# Side-chain requirements of a minibinder against ribosomal protein bL9

A glutamate on a surface loop, next to a phenylalanine and a glycine, is the most distinctive residue of the site examined here on bL9, a protein of the bacterial large ribosomal subunit. The binder is a helical miniprotein of 93 residues. All structures and effects on binding are computed estimates, and none has been tested by experiment.

Target sequence: MKVVLLETIDGLGVVGQEVKVKDGYARNYLVPKGLALLATDTNLKAFKDKIEAKKRQEAKNKEHAEQLAAKLNELTISFEAKSGQEGKLFGSITAANVFEALSEKGFEIDRKKIMLSEAIRHTGSHEVKIKLYPGVTANLKVEVTAAE

Starting binder: GLRRQIRRARRRLFRIVGRIRDPEERRQARRAVRRILRAVFRHVRRARRNGDRRRVIRILFTNVDNQLPIFLDPRTAGAIKRLFKRFIRRLLR

The predicted pose of the binder on its target:
Amino acid sequence: MKVVLLETIDGLGVVGQEVKVKDGYARNYLVPKGLALLATDTNLKAFKDKIEAKKRQEAKNKEHAEQLAAKLNELTISFEAKSGQEGKLFGSITAANVFEALSEKGFEIDRKKIMLSEAIRHTGSHEVKIKLYPGVTANLKVEVTAAE
Amino acid sequence: GLRRQIRRARRRLFRIVGRIRDPEERRQARRAVRRILRAVFRHVRRARRNGDRRRVIRILFTNVDNQLPIFLDPRTAGAIKRLFKRFIRRLLR
Repeated sequence: MKVVLLETIDGLGVVGQEVKVKDGYARNYLVPKGLALLATDTNLKAFKDKIEAKKRQEAKNKEHAEQLAAKLNELTISFEAKSGQEGKLFGSITAANVFEALSEKGFEIDRKKIMLSEAIRHTGSHEVKIKLYPGVTANLKVEVTAAE
Repeated sequence: GLRRQIRRARRRLFRIVGRIRDPEERRQARRAVRRILRAVFRHVRRARRNGDRRRVIRILFTNVDNQLPIFLDPRTAGAIKRLFKRFIRRLLR
């Protein structure tokens, strides 16, 4: 079944792209969720302006995300934490802690976009990925030092 | 209180945002305004308790500058920024 995407979906395609998918996936997920339209001549004609507006908004959102990523790539956030032997922290640095530190620097980033699957448990330099938009990822520098 | 002040500011900001003709741009601008206001609430509440007011003003001004979509018309973005910055100063006076 051919559909045209109304949003960019990782692993499937970009907004405005016609893609072939399994019938059940289109009927039971993509179309009911408003993520795609059936690629019939009637739908393509009826929704042409909507599809083009979505493509324009996609480009604008990506550009905005790229500028934010450039700022985050230049940023370093620092934590002091109590540590024991070999630099192992008594606690950990979580995505919530990174969110708060970014907010203190003037960056309000959704916690879900901070890709920290395992909390930081050691001193030293760490790199934390932030997925801002499909195809746009920032690499945030995180420094953890021992508190006395 | 602070919640009431933020509700009033949101109404004024949404009136400016409401003039944006493109529905998707308007929606994105509303999202950005809400995100900034949540940051304002958090930081102002902390600053009133035991914070450095000048530092918090700088943090929130940076937040305003970082969060508004770059594709907004410059006049509209400027009006939103000016209103936010005046509001933030009043809250932390």

That glutamate, target E108, meets binder helices 2 and 3, which also cover target S103 and E104. The start of helix 2 and the loop after helix 3 lie against the target helix bearing Q57, K60 and H64. Each round makes substitutions in the parent, the best binder up to that point.

## The acidic patch and the E108 loop

Round 1 makes R55H in helix 3, where the arginine forms a salt bridge with target E104. The substitution leaves the predicted stability of the complex about unchanged, and the parent is kept. The histidine only grazes E104, while binder A39 gains contact with target E108, suggesting that this salt bridge is dispensable.

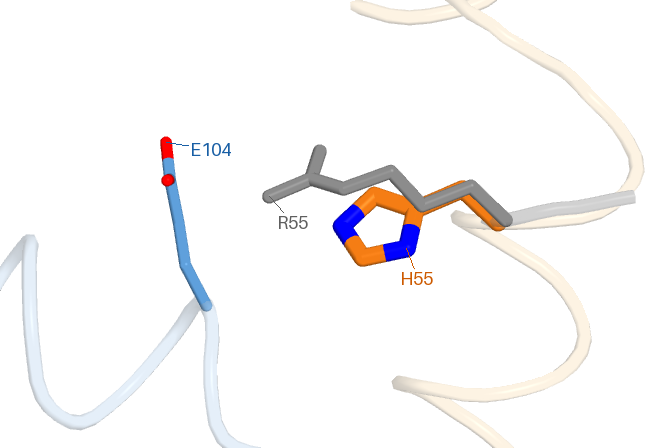
R55H beside target E104, with the old side chain in gray, the new one in orange and target residues in blue. In every panel, a dashed line is a polar contact in that particular model; only those that persist from model to model count as bonds in the text.

Round 2 makes R42L/H43N in helix 2. The arginine lies against target F99 and pairs with E108, the histidine touches target E104, and both hydrogen-bond to target S103. Once these substitutions are made, the predicted interaction is severely undermined. No reliable binding arrangement emerges; lost charge pairing and hydrogen bonds are plausible causes, but neither substitution can be blamed alone.

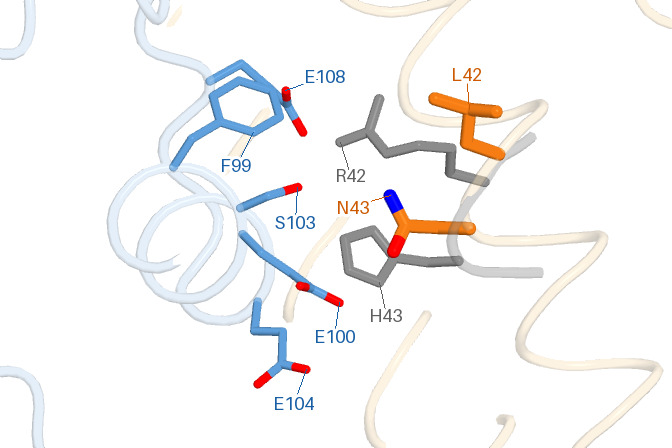
R42L/H43N with target F99, E100, S103, E104 and E108.

Round 3 changes only that histidine, the partner of target S103 and E104, through H43R. The consequence is that predicted binding worsens greatly. The binder cannot be placed with confidence. Although positive charge should suit this acidic surface, the position probably depends on the size and hydrogen-bonding geometry of histidine.

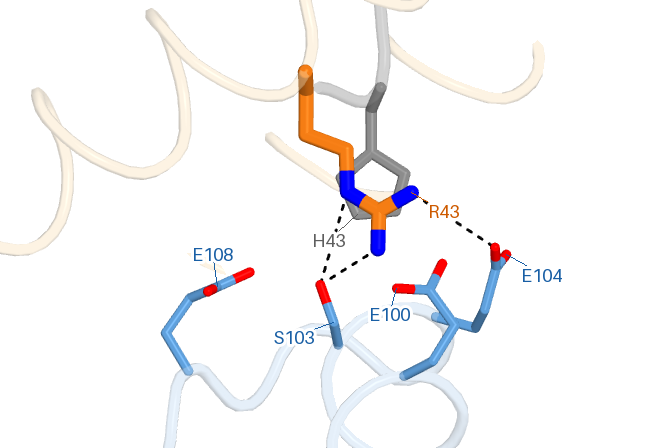
H43R with target E100, S103, E104 and E108.

Round 4 makes Q67Y/I88T. Binder Q67 rests on target E108 and hydrogen-bonds to its backbone, whereas I88, in binder helix 4, has no lasting target contact. Predicted binding goes down sharply. The modelled complex is too uncertain to interpret, and the cause could be added bulk at the interface or weaker hydrophobic packing within the binder.

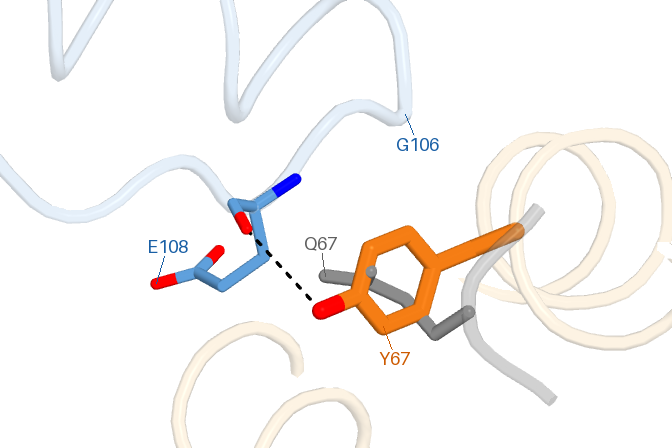
Q67Y with target G106 and E108.

Round 5 makes R55K, exchanging the arginine paired with target E104 for another cation. The modelled complex is about as stable as before, and the parent stays. The lysine makes no persistent target contact, further evidence that the salt bridge contributes little.

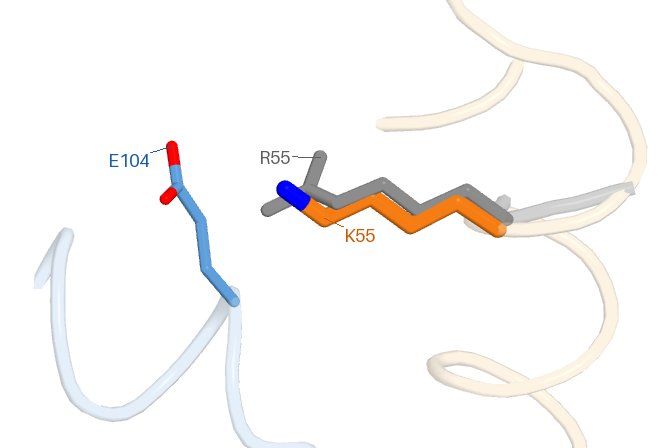
R55K beside target E104.

Round 6 makes Q67K/L68Q, replacing the glutamine bonded to the backbone of target E108 and a loop leucine that only brushes target H64. With both in place, the interaction is expected to be far weaker. No dependable pose is found. The lysine may lose the backbone bond, or the new glutamine may unsettle the binder loop.

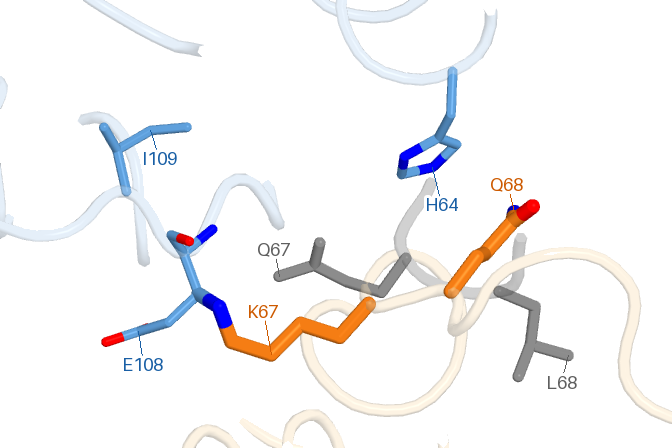
Q67K/L68Q with target H64, E108 and I109.

Round 7 makes R55M, putting a nonpolar side chain in place of the arginine bridged to target E104. Here predicted binding worsens. Methionine keeps no steady hold on the target, but neither does the tolerated lysine, so the likelier explanation is that a position beside an acidic patch prefers a polar or basic residue.

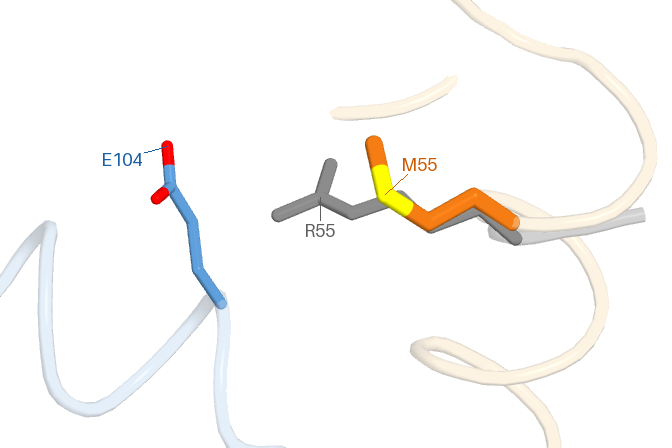
R55M beside target E104.

## Helix 3 and its flanking loops

Round 8 makes V64I at a helix 3 position with no regular target contact. Predicted binding goes up, and the variant becomes the parent. The isoleucine also stays off the target, but binder A39 now meets target E108 and binder N66 meets target L68. Binder R35 and H43 lose their packing against target E108 and E104, respectively. The extra methylene may act indirectly, by adjusting how the helices sit together.

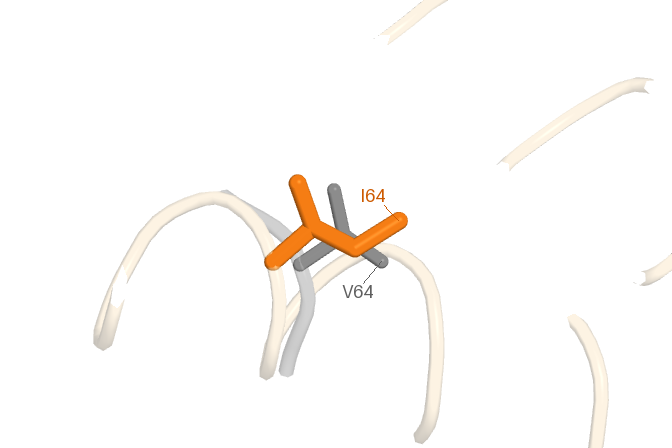
V64I, with no target residue near enough to be drawn.

Round 9 makes F71Q in the loop after helix 3, where the ring lies against target K60. The substitution destabilizes the modelled complex. Glutamine still touches K60, and binder R42 and R46 gain salt bridges to target E100 and E104. These apparently do not compensate for the ring, which probably covers the lysine's hydrocarbon stem better.

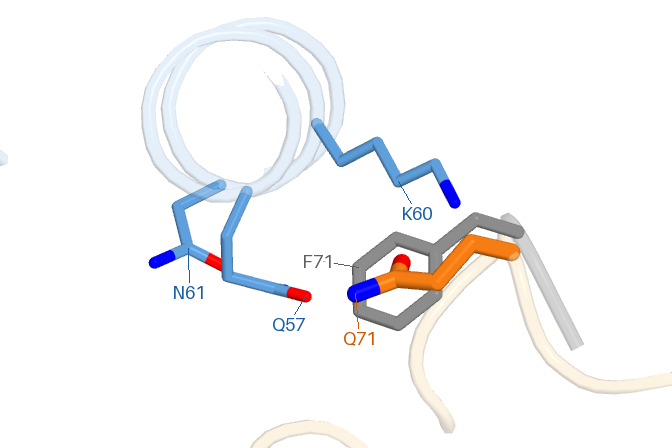
F71Q with target Q57, K60 and N61.

Round 10 makes Q67Y alone, at the glutamine bonded to the backbone of target E108. Once it is made, the predicted interaction remains much as in the parent, which is retained. Tyrosine keeps the bond and adds packing against target L68, F107 and E108, without evident benefit. Its tolerance points to I88T as the liability in round 4, although the parent has since changed.

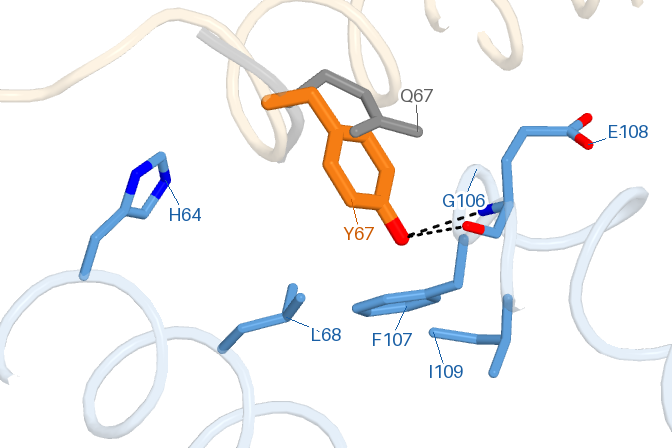
Q67Y with target H64, L68, F107 and E108.

Round 11 makes D52G in the loop before helix 3, where the aspartate has no sustained target contact. Computed binding holds, and the substitution is not carried forward. Glycine likewise stays clear of the target, and although binder R46 gains a salt bridge to target E104, the loop position seems to matter little.

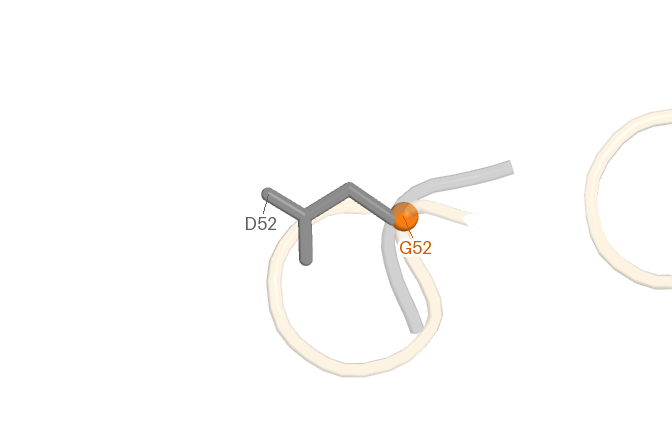
D52G, with no target residue close enough to show.

Round 12 makes L68H at the binder leucine that lightly touches target H64. Predicted binding drops steeply, and no trustworthy pose remains. Both variants with a polar residue here fare badly, so the leucine may support the binder's own loop, a role its slight target contact would not reveal.

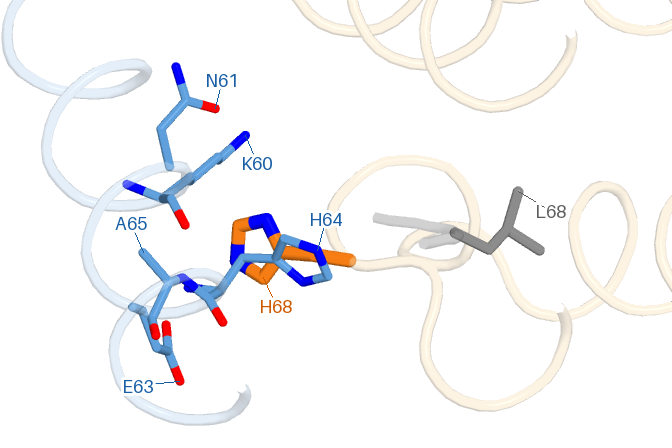
L68H laid onto the earlier design's pose, with target K60, N61, E63 and H64.

## Side chains around target F107 and E108

Round 13 makes A39R in helix 2, where the alanine sits against target E108. The substitution is predicted to destabilize the complex greatly. The binder's placement becomes uncertain, probably because the space is too tight for arginine despite its complementary charge.

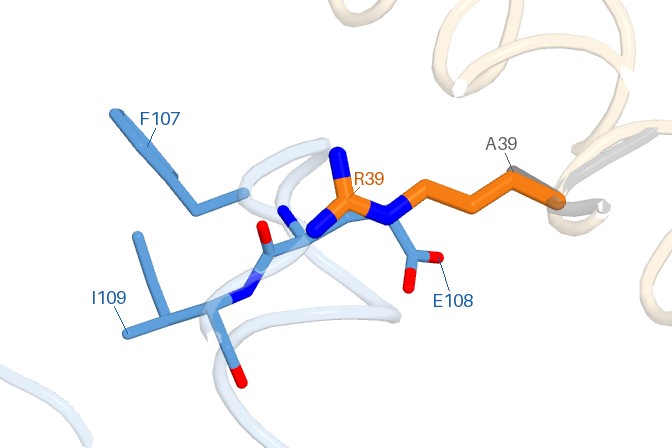
A39R laid onto the earlier design's pose, with target F107, E108 and I109.

Round 14 makes R42K/Q67Y, replacing the arginine that contacts target F99, S103 and E108 and the glutamine bonded to the E108 backbone. Once both are made, the predicted interaction is strengthened, and the pair enters the parent. Lysine gives up F99 but keeps the S103 hydrogen bond and E108 salt bridge. Tyrosine retains the backbone bond and lies across target L68, F107 and E108. Binder Q28, H43 and R46 gain contacts with target Q57, E108 and E104, respectively. Since Q67Y alone is neutral in the same parent, the gain seems to require R42K, either by itself or in concert with the ring.

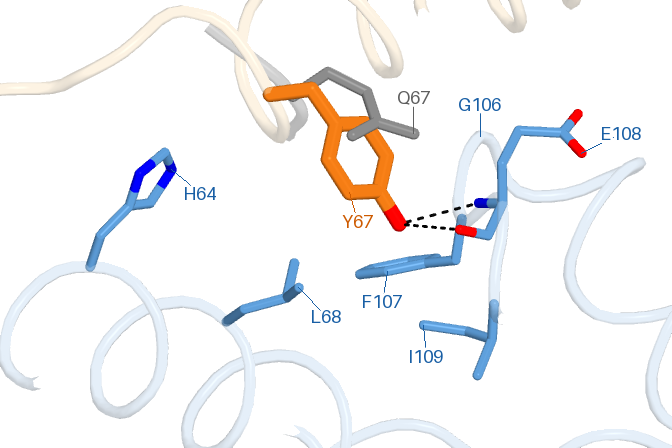
Q67Y with target L68, G106, F107 and E108.

## The Q57 helix and the G106 turn

Round 15 makes E24S early in helix 2, where the glutamate rests against target Q57. As a consequence, predicted binding becomes far worse. Serine instead touches and hydrogen-bonds to target E7, while binder Q28 and N63 lose their packing against target Q57 and G106. This suggests that the longer, acidic side chain helps keep the binder in register.

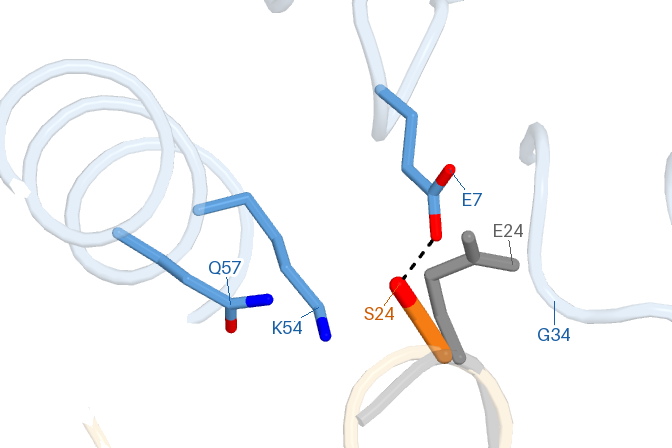
E24S, with the old binder laid onto the new pose, near target E7, G34, K54 and Q57.

Round 16 makes Q28G/N66E. Binder Q28 hydrogen-bonds to target Q57. Binder N66 contacts target L68 and F107, hydrogen-bonds to target K71, and makes bonds involving backbone atoms with target H64 and G106. Expected binding goes far down, leaving no credible pose. Glycine may weaken helix 2, and glutamate may not fit the asparagine's network, but the effects cannot be separated.

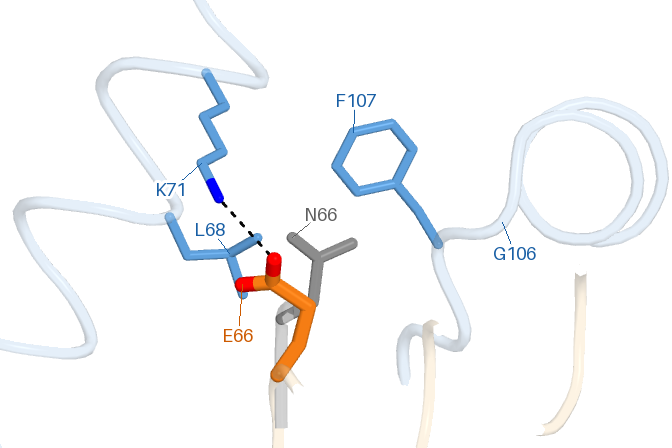
N66E with target L68, K71, G106 and F107.

Round 17 makes N63T in helix 3, where the asparagine lies over target G106. The predicted stability of the complex is essentially unchanged, and the parent stands. Threonine covers the same glycine, and contacts gained elsewhere, such as binder I70 with target L68, may offset losses such as the bond from binder H43 to target E108.

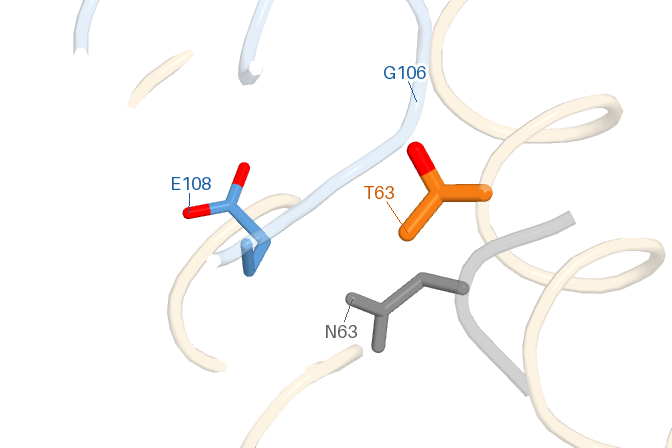
N63T with target G106 and E108.

Round 18 makes Q28E at the glutamine that touches and hydrogen-bonds to target Q57. With this substitution the modelled interaction is strengthened, and the variant becomes the parent. Glutamate loses the hydrogen bond but lies against target Q57 and N61. Binder E24 gains contact with target A53, and binder E25 gains a backbone hydrogen bond with target Q57. The benefit plausibly comes from closer seating of this end of helix 2.

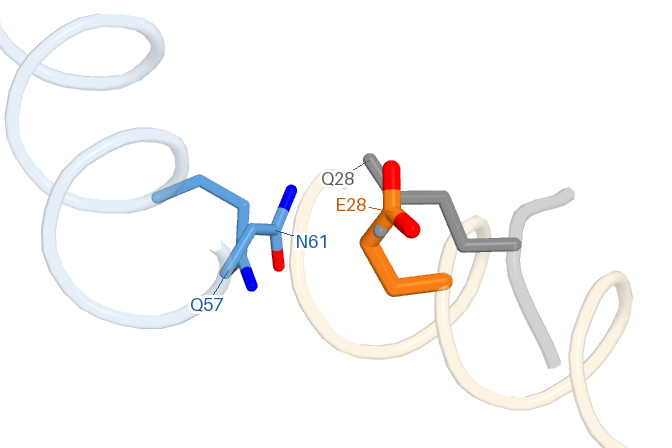
Q28E with target Q57 and N61.

## The interface as a whole

The best design carries Q28E/R42K/V64I/Q67Y. It is predicted to bind far better than the starting binder, and its interface is modelled with confidence.

Final binder: GLRRQIRRARRRLFRIVGRIRDPEERREARRAVRRILRAVFKHVRRARRNGDRRRVIRILFTNIDNYLPIFLDPRTAGAIKRLFKRFIRRLLR

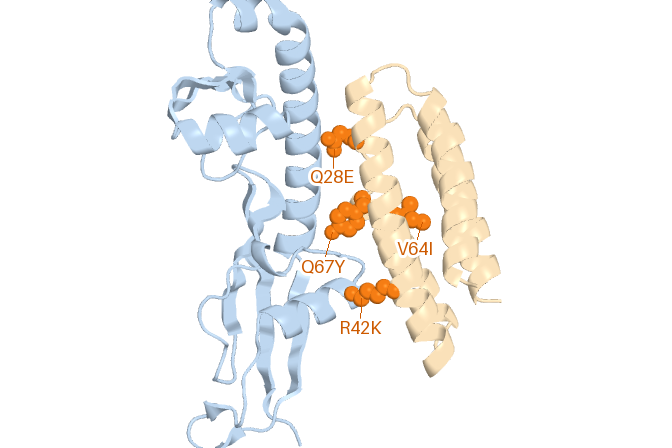
The whole final complex, with the target in pale blue, the binder in pale orange and side chains that differ from the start as orange spheres.

At the target's acidic patch, the predictions favor particular shapes over positive charge alone. Binder K42 and H43 engage target S103 and E108, a small A39 leaves room for E108, and binder R46, never varied, pairs with target E100 and E104. Over target L68 and the G106 to E108 loop, the favored design offers N66 and Y67 for hydrogen bonds and packing, with isoleucine nearby at binder position 64. Along the target's Q57 helix, the predictions favor glutamates at binder positions 24 and 28 and phenylalanine at 71, beside the unvaried I70.

Binder position 55 accepts arginine, lysine or histidine, and position 63 accepts asparagine or threonine. The predictions argue against arginine at binder positions 39 and 43, methionine at 55, a short serine at 24, and polar replacements for binder L68 and F71. R42L/H43N, Q28G/N66E and I88T also warrant caution, although each of these substitutions is seen only in combination.